# Lab notebook: a nanobody against an AsnC/Lrp ligand-binding domain

The site centred on a phenylalanine on a helix of the target, a greasy aromatic side chain with charged and polar neighbours. Beside it ran a strand rich in hydroxyl groups. The target was a transcription regulator AsnC/Lrp ligand binding domain-containing protein from Candidatus Bathyarchaeota, and the binder was a nanobody, a single antibody domain that makes contact mainly through three loops, CDR1 to CDR3.

Target sequence: MEQALILGKISHRVPKDIINKFRKIRGVSEANLIFGPYDFYATIQTETKERMGDIAFQIRSIEGVLDSLTCYVVSFSDIRPEATGSGIE

Starting nanobody: DVQLVESGGGLVQAGGSLGLSCAASGTNDGLRPTGWYRQAPGKQREMVATSFTDGSTKYADSAKGRFTISRDNAKNTVYLQMNSLKPEDTAVYYCNYFTFAPGEPDKSYWGQGTQVTVSS

The predicted pose of the binder on its target:
């Protein structure tokens, strides 16, 4: 199970249903508008990191999406292998 | 970075067929979604066909049943076989390669395009 967070920007004149379009993409578990440096987020769950790219591409391809940033969800052991051996098990 | 070179465009009679190819260089070894777009004079660029990393494909309604996207991952090349061509298929065809990396904006790479002209 691979997980990611996508943050993105949308144009001023997007359709009201843009968030529903994100939610219809297989692999998107949650999506909402937000107020901040980005305009929306979407969470992704999928089988592989490569499939994660397919989903990110589908989101970015929806009309009105201006930009996106994809962040992998990682475990602590993925970034600090020695910590896993010494600190967790 | 990724560089894309489209080829295979040209002039073809209506009802004819044409095969496009797009060679990518500078890619990493991971699979990425890739596809074909087109832009006719005075129109916005539109998706024609997409090849996803799991082997699935998506086509625009205008291309379904006539166009086939395929790829050769060993050659980093994506193809578009276009059959039963119509004058409304006349456009510049672009290939697209999508990448992303943690902490960086997601990127689409585009080639310079190849002209397809379908005469009636």
């Amino acid at each position: 199970m691979e997980q990611a967070l996508i943050l993105g920007k949308i144009s001023h004149r997007v359709p009201k249903d843009i968030i529903n379009k994100f939610r219809k993409i297989r692999g998107v578990s949650e999506a909402n508008l937000i107020f901040g440096p980005y305009d929306f987020y979407a969470t992704i769950q999928t089988e592989t990191k490569e499939r994660m790219g397919d989903i990110a591409f589908q989101i970015r391809s929806i009309e009105g999406v201006l930009d996106s940033l994809t962040c992998y969800v990682v475990s602590f052991s993925d970034i600090r292998p020695e910590a896993t051996g010494s600190g967790i098990e | 970075d990724v560089q894309l070179v489209e080829s295979g465009g040209g002039l073809v009679q209506a009802g004819g067929s044409l095969g496009l190819s797009c060679a990518a260089s500078g890619t990493n070894d991971g699979l990425r979604p890739t596809g074909w777009y087109r832009q006719a004079p005075g129109k916005q660029r539109e998706m024609v066909a997409t090849s996803f990393t799991d082997g699935s494909t998506k086509y625009a309604d205008s291309a379904k049943g006539r166009f086939t996207i395929s790829r050769d991952n060993a050659k980093n090349t994506v193809y578009l076989q276009m059959n039963s061509l119509k004058p409304e298929d006349t456009a510049v065809y672009y290939c697209n390669y999508f990448t992303f990396a943690p902490g960086e904006p997601d990127k689409s790479y585009w080639g310079q395009g190849t002209q397809v002209t379908v005469s009636s």

Residues were numbered sequentially along each chain, not by an antibody scheme. The structures were modelled and the outcomes computed from them, so every remark about binding here is a prediction, not a measurement.

The helix phenylalanine was the target's F57. In the starting design, the binder's P33 (CDR1), T50 (CDR2) and F98 (CDR3) all rested on it. The binder's T53 hydrogen-bonded to the target's E50 and D54, while the binder's own D54 sat uncomfortably close to the target's D54, acid near acid. In CDR3, F100 and P102 met the target's Y72, and D106 hydrogen-bonded along the strand at S68 and T70. This design was the first incumbent.

## E to F at position 104, D to L at position 106

Both swaps fell in CDR3. E104 only grazed the target's L69. D106 was far busier: its side chain hydrogen-bonded to S68 and T70, and its backbone to R60 and S68.

The mutant was inferior by the score, and the incumbent stayed. Neither new side chain had a placement firm enough to read. A likely reason is that leucine, being nonpolar, could not replace the acid's side-chain hydrogen bonds, though the two swaps were not separated.

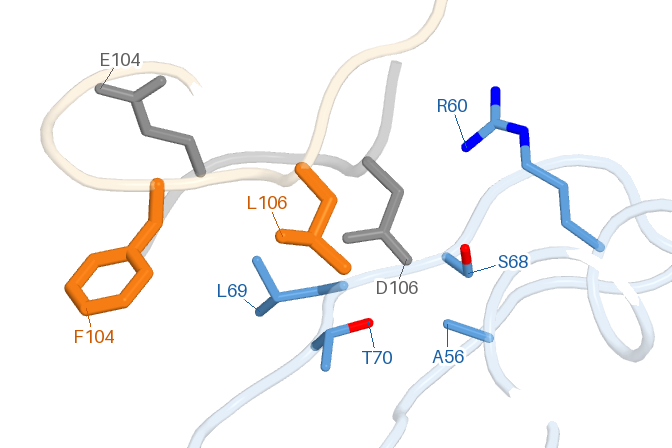
The swaps D to L at 106 and E to F at 104, laid onto the earlier design's pose, with old side chains gray, new ones orange and the target's A56, R60, S68, L69 and T70 blue. Here and below, any dashes link polar atoms that lie close in one sampled model; the description keeps to bonds found in a majority of the models.

## T to L at position 50

T50, in CDR2, lay against the target's F57. The swap exchanged a small polar side chain for a larger nonpolar one.

Predicted binding was essentially level, and the incumbent was kept. L50 still covered F57 and also reached S61, while the binder's F52 gained contact with F57 and P33 let go of G53. Leucine probably suited the aromatic ring about as well as threonine did.

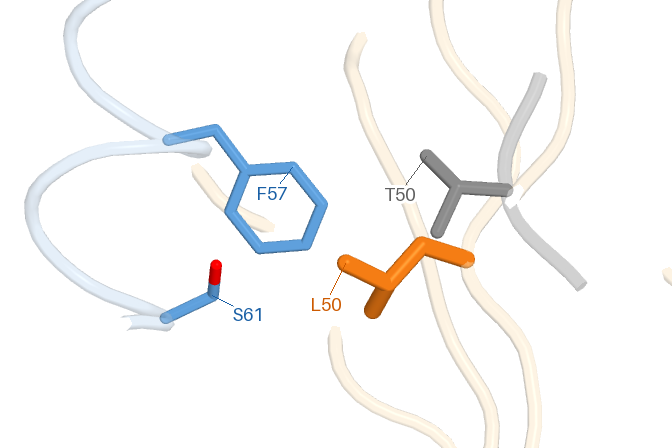
The swap T to L at 50, with the target's F57 and S61.

## L to F at position 31, D to V at position 106

L31, in CDR1, just brushed the target's E50. D106 still held its hydrogen bonds to the S68 to T70 strand.

This mutant was a poorer predicted binder, so the incumbent did not change. The model placed neither new residue reliably. Valine, like leucine, has no polar side-chain group to offer the strand, which may explain the loss, but the change at 31 could have contributed.

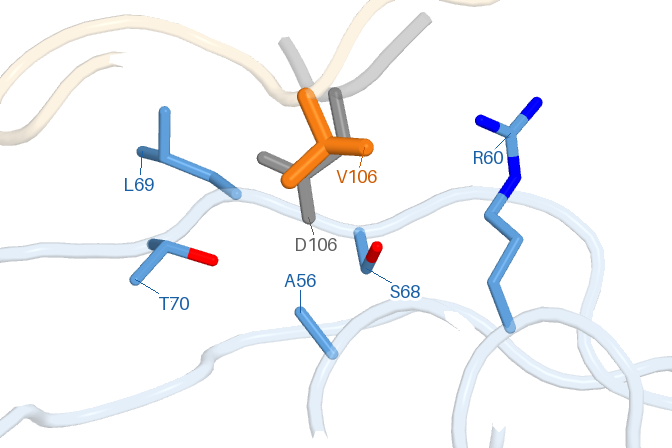
The swap D to V at 106, with the target's A56, R60, S68, L69 and T70.

## F to Y at position 98, G to A at position 103, D to H at position 106

All three swaps were in CDR3. F98 sat against the target's A56, F57 and R60, G103 skimmed T70, and D106 made its usual strand contacts.

The mutant was predicted to diminish binding, and the incumbent stood. None of the three new residues had a dependable pose. Histidine can hydrogen-bond, but it lacks aspartate's carboxylate and may not have matched its contacts. The result could not be pinned on any one swap.

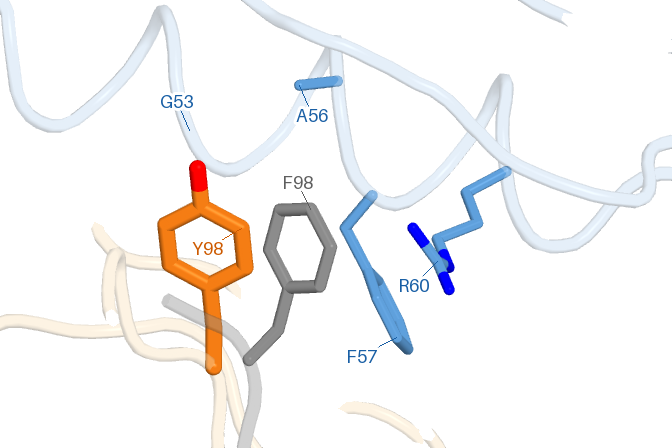
The swap F to Y at 98, laid onto the earlier design's pose, with the target's G53, A56, F57 and R60.

## F to K at position 100, P to L at position 102, G to P at position 103

F100 touched the target's M52, G53, T70 and Y72. P102 rested on Y72, and G103 skimmed T70.

The modelled interaction got weaker, and the incumbent remained. The new side chains could not be placed with confidence. Lysine put a charge where a nonpolar ring had met M52, a plausible cost, but three simultaneous swaps left the cause open.

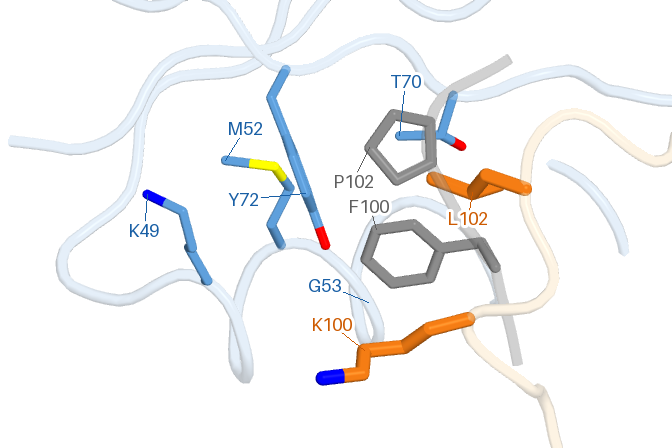
The swaps F to K at 100 and P to L at 102, laid onto the earlier design's pose, with the target's K49, M52, G53, T70 and Y72.

## L to K at position 31, F to L at position 52, S to Y at position 108

These swaps touched all three loops. L31 brushed the target's E50, F52 lay against D54 and Q58, and S108 made slight contact with R60.

The mutant was superior by the score and became the incumbent. K31 now rested on E50, and L52 added F57 to its contacts. Y108 covered F57 and R60, with side-chain hydrogen bonds to S61 and to the backbone of R60. P33 lost G53. Opposite charge at E50 and a new aromatic ring near F57 were both plausible helps, but the credit could not be divided.

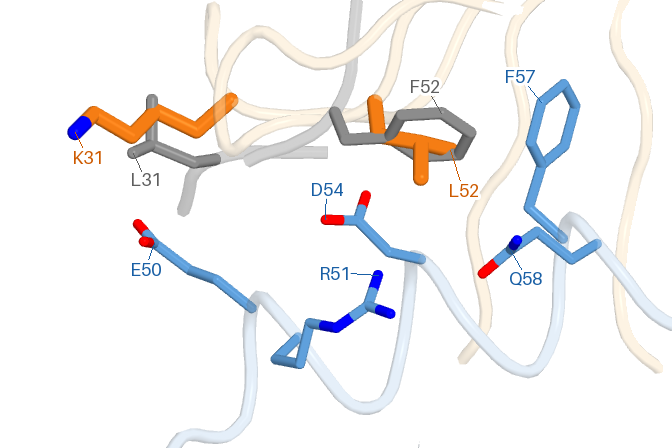
The swaps F to L at 52 and L to K at 31, with the target's E50, R51, D54, F57 and Q58.

## L to E at position 52, Y to S at position 108

L52 touched the target's D54, F57 and Q58. Y108 held F57, R60 and S61.

This mutant was inferior by the score, and the incumbent was retained. Neither replacement had a trustworthy position. Glutamate would have brought a negative charge towards the target's D54, a likely penalty, but the loss of Y108 was bundled with it.

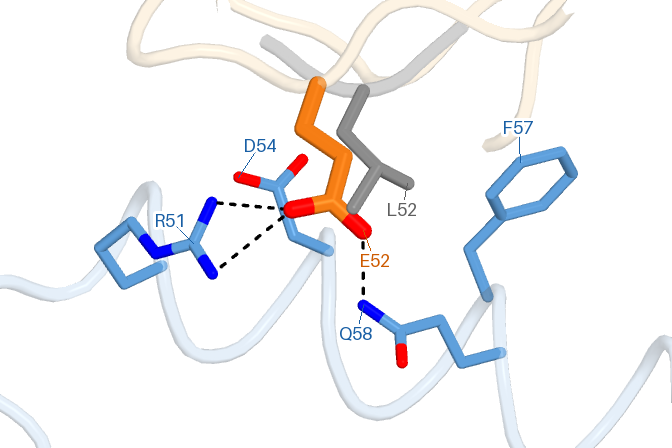
The swap L to E at 52, with the target's R51, D54, F57 and Q58.

## F to A at position 100

F100 now met the target's M52, G53 and T70. This single swap cut its large ring down to a methyl group.

The mutant was a better predicted binder and became the incumbent. A100 kept contact with T70, its backbone hydrogen-bonded to Y72, and P33 regained G53. The bulky ring was perhaps not needed here, and the smaller residue allowed the backbone contact.

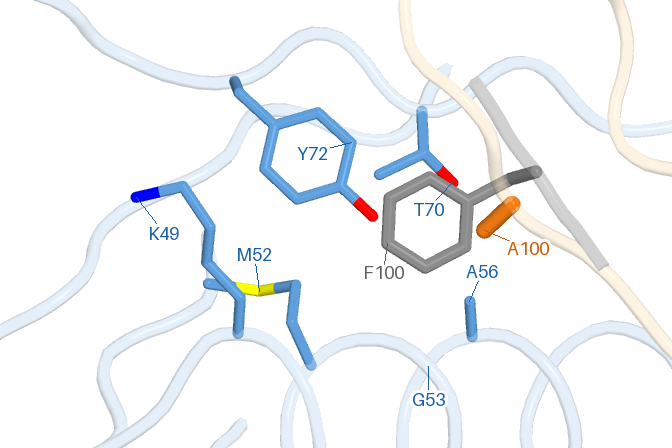
The swap F to A at 100, with the target's K49, M52, G53, A56, T70 and Y72.

## F to V at position 98

F98 still lay across the target's A56, F57 and R60. Valine would stay nonpolar but give up the ring.

Predicted binding dropped sharply, and the incumbent was unchanged. V98 could not be placed confidently. Valine was probably too small to cover what the phenylalanine ring had covered.

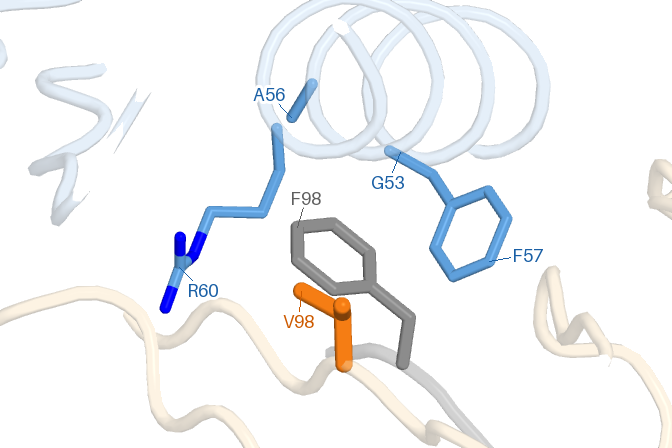
The swap F to V at 98, with the target's G53, A56, F57 and R60.

## Y to S at position 108

Y108 rested on the target's F57 and R60. This mutant put back the starting serine, on its own.

It was predicted to diminish binding, and the incumbent kept its tyrosine. S108 made no lasting contact with the target, P33 lost G53, and A100 lost T70. Serine was likely too short to replace the aromatic contact. As a single swap, this showed that Y108 mattered to the prediction.

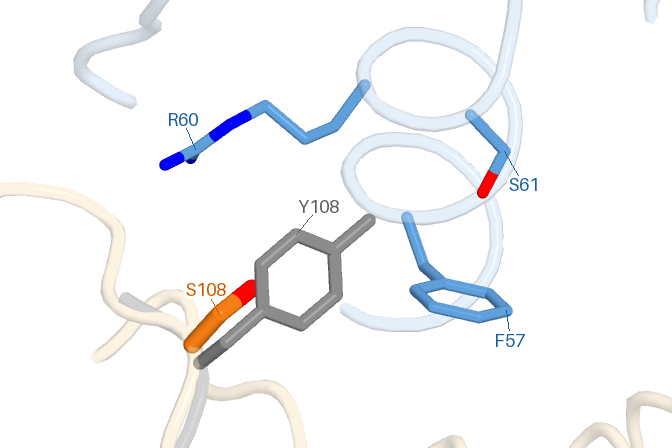
The swap Y to S at 108, with the target's F57, R60 and S61.

## F to S at position 98

F98 was swapped again, this time for a small polar residue, with the same A56, F57 and R60 contacts at stake.

The mutant was a far poorer predicted binder, and the incumbent stayed. S98 had no dependable pose. Serine offers neither the ring nor the nonpolar surface that had faced F57, the probable reason.

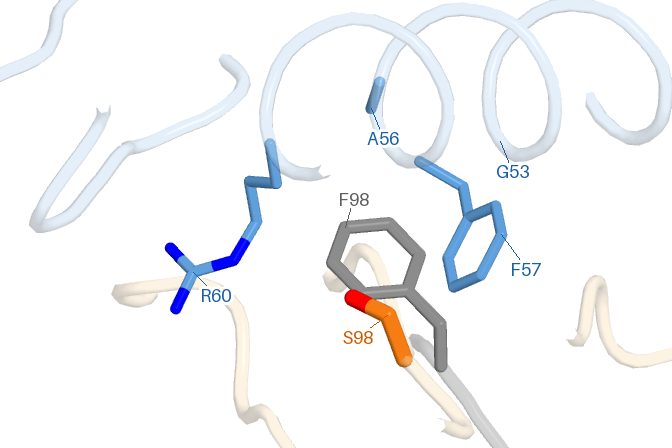
The swap F to S at 98, with the target's G53, A56, F57 and R60.

## D to L at position 29, P to R at position 105

D29, in CDR1, had no lasting contact with the target. P105, in CDR3, lightly touched S68 and L69.

The modelled interaction got stronger, and the mutant became the incumbent. R105 formed a salt bridge with the target's D67, while L29 still touched nothing steadily. Opposite charges pairing at D67 was the likeliest source of the gain, but the swap at 29 was never tested apart from it.

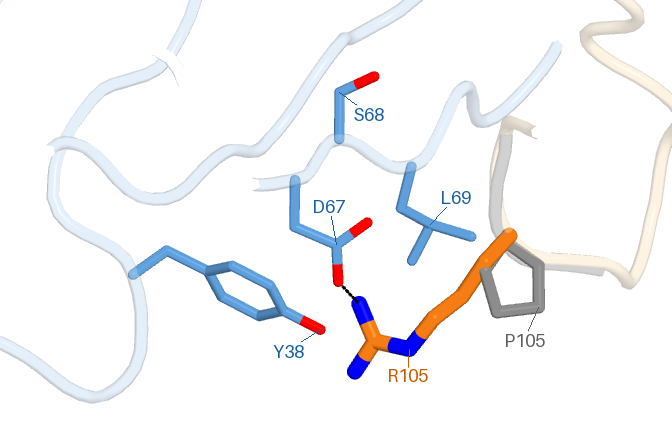
The swap P to R at 105, with the target's Y38, D67, S68 and L69.

## A to Y at position 100, P to W at position 102, D to Y at position 106

A100 and P102 both met the target's Y72, and D106 kept its hydrogen bonds to S68 and T70. The swaps put three large aromatic residues in their place.

The mutant was far inferior by the score, and the incumbent held. Y100 rested on Y72, W102 lost steady contact, and Y106 moved to G53, A56 and T70 with a hydrogen bond to Y72. R105 also gained L69. Tyrosine did not restore the acid's bonds to S68, a likely part of the loss.

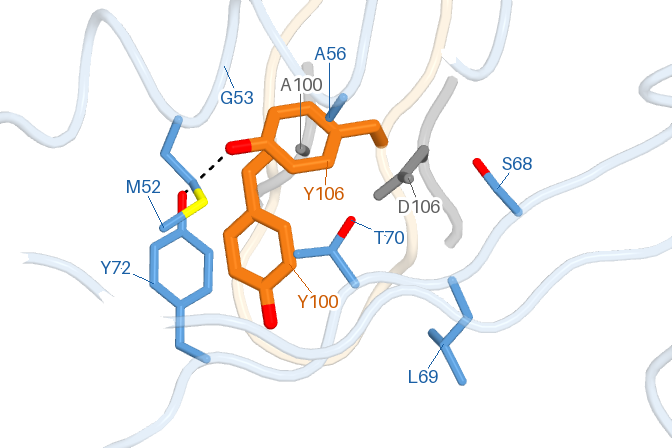
The swaps D to Y at 106 and A to Y at 100, with the target's M52, G53, A56, S68, L69, T70 and Y72.

## N to D at position 28, G to S at position 30

Neither N28 nor G30, both in CDR1, had a steady contact with the target.

The score barely moved, and the incumbent was kept. D28 and S30 made no steady contact either, which fits a stretch of loop lying away from the target.

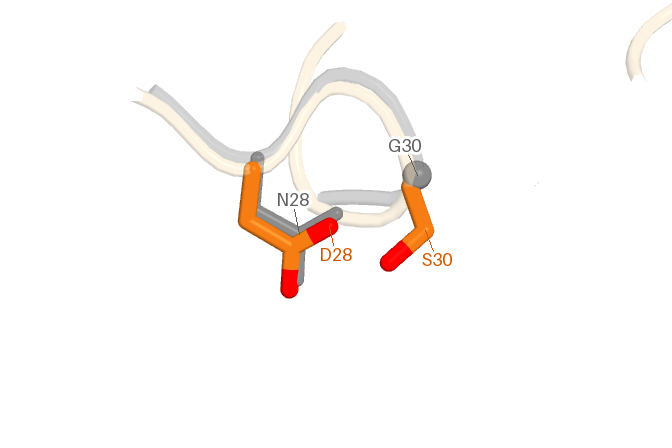
The swaps N to D at 28 and G to S at 30, with no target residue close enough to be drawn.

## K to L at position 31, L to F at position 52, A to P at position 101

K31 formed a salt bridge with the target's E50. L52 touched D54, F57 and Q58, and A101 lightly met T70 and Y72.

This mutant was a poorer predicted binder, and the incumbent stayed. L31 still rested on E50 but without the salt bridge, while F52 and P101 kept the contacts of the residues they replaced. The lost charge pair was the clearest visible cost, though not an isolated one.

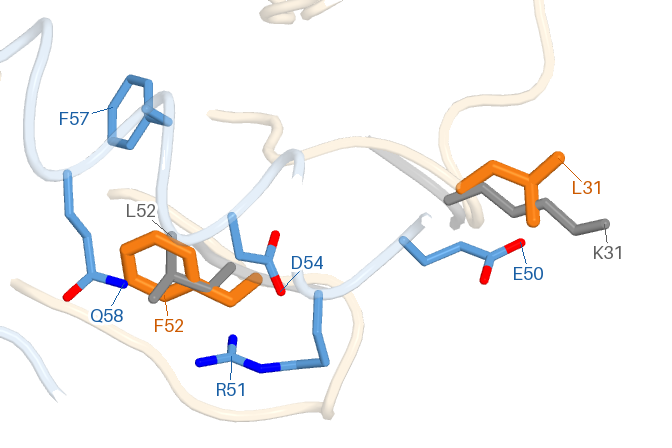
The swaps L to F at 52 and K to L at 31, with the target's E50, R51, D54, F57 and Q58.

## A to L at position 100

A100 touched the target's T70 and hydrogen-bonded through its backbone to Y72.

The result was a near tie, so the incumbent was not replaced. L100 reached M52, G53 and T70, but the backbone bond to Y72 was gone, and P102 lost Y72 too. Added nonpolar contact may have offset those losses.

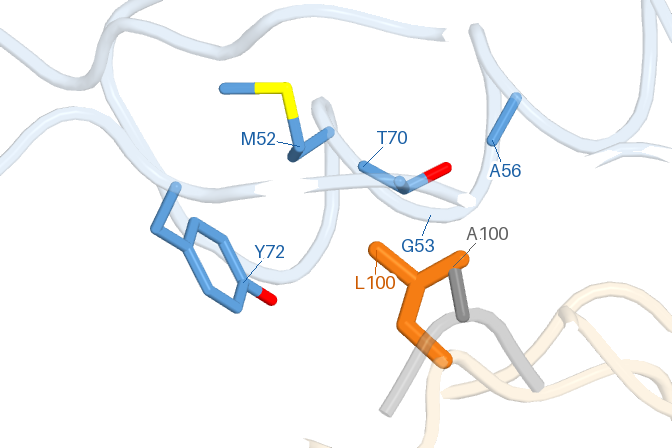
The swap A to L at 100, with the target's M52, G53, A56, T70 and Y72.

## T to H at position 50, L to W at position 52, E to I at position 104

T50 lay against the target's F57, L52 against D54, F57 and Q58, and E104 grazed L69.

Predicted binding fell steeply, and the incumbent stood. No replacement was placed reliably, so the contacts did not explain the fall. Tryptophan's bulk at 52 was one possible cause among three swaps.

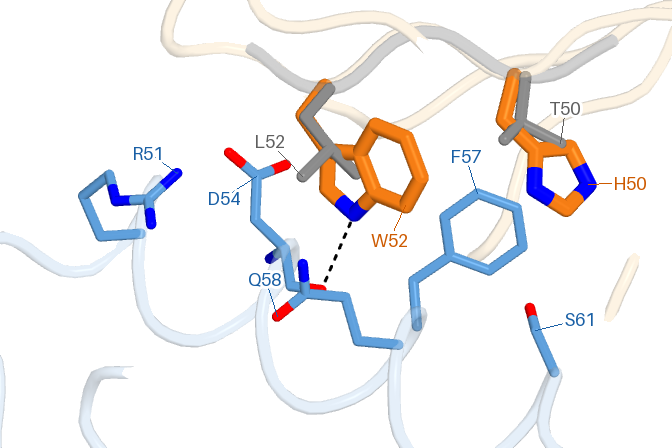
The swaps L to W at 52 and T to H at 50, with the target's R51, D54, F57, Q58 and S61.

## T to I at position 50, L to K at position 52

T50 and L52 again covered the target's F57, with L52 also touching D54 and Q58.

The mutant was a far poorer predicted binder, and the incumbent was retained. Yet I50 and K52 kept the old contacts, K52 added a hydrogen bond to Q58, and the backbone of the binder's D54 bonded to the target's D54. The contacts did not account for the drop.

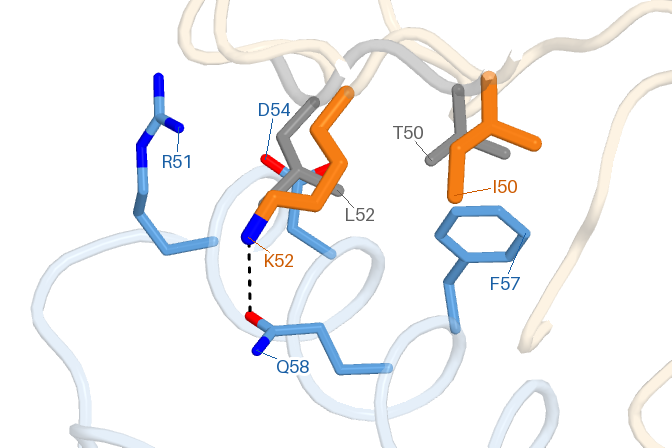
The swaps L to K at 52 and T to I at 50, with the target's R51, D54, F57 and Q58.

## The overall best

The best design was the mutant that introduced L29 and R105, which also carried K31, L52, A100 and Y108. It scored far better than the start, with moderate confidence in its modelled interface.

Final nanobody: DVQLVESGGGLVQAGGSLGLSCAASGTNLGKRPTGWYRQAPGKQREMVATSLTDGSTKYADSAKGRFTISRDNAKNTVYLQMNSLKPEDTAVYYCNYFTAAPGERDKYYWGQGTQVTVSS

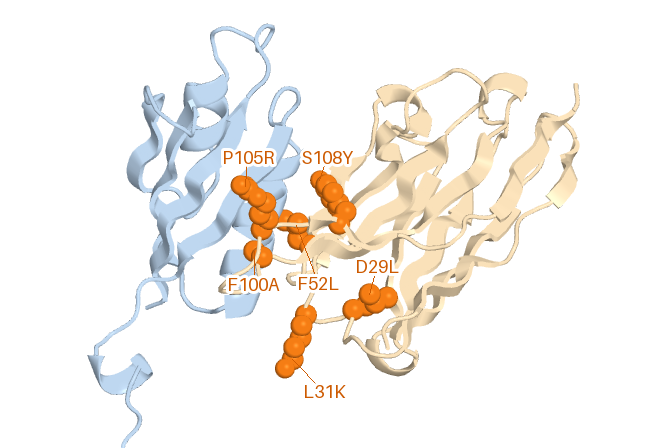
The whole final complex, target pale blue and binder pale orange, with the side chains that differ from the start as orange spheres.

## What this target wants from a binder

Around the target's F57, the predictions favored aromatic side chains at binder positions 98 and 108. F98 was the firmest requirement: valine and serine each failed badly alone, while tyrosine was tried only in company. Y108 beat serine in a direct test.

Along the strand, the predictions favored aspartate at 106, facing S68 and T70. Leucine, valine, histidine and tyrosine all appeared in losing mutants, though never alone.

Charge was best matched to its opposite: lysine at 31 near E50 and arginine at 105 near D67. Both came in with other swaps, so their separate worth is unproven. The binder's D54, close to the target's D54, was never varied.

Position 100 favored a modest nonpolar residue. Alanine beat phenylalanine and leucine matched alanine, while lysine and tyrosine appeared only in losing combinations. Position 50 accepted threonine or leucine. At 52, leucine is the safer choice: glutamate, tryptophan and lysine all came in losing mutants, and phenylalanine's own effect was not isolated.

The predictions advise against trimming F98 or Y108 and against giving up D106. They also warn that preserved contacts do not guarantee a good score, as the last mutant showed.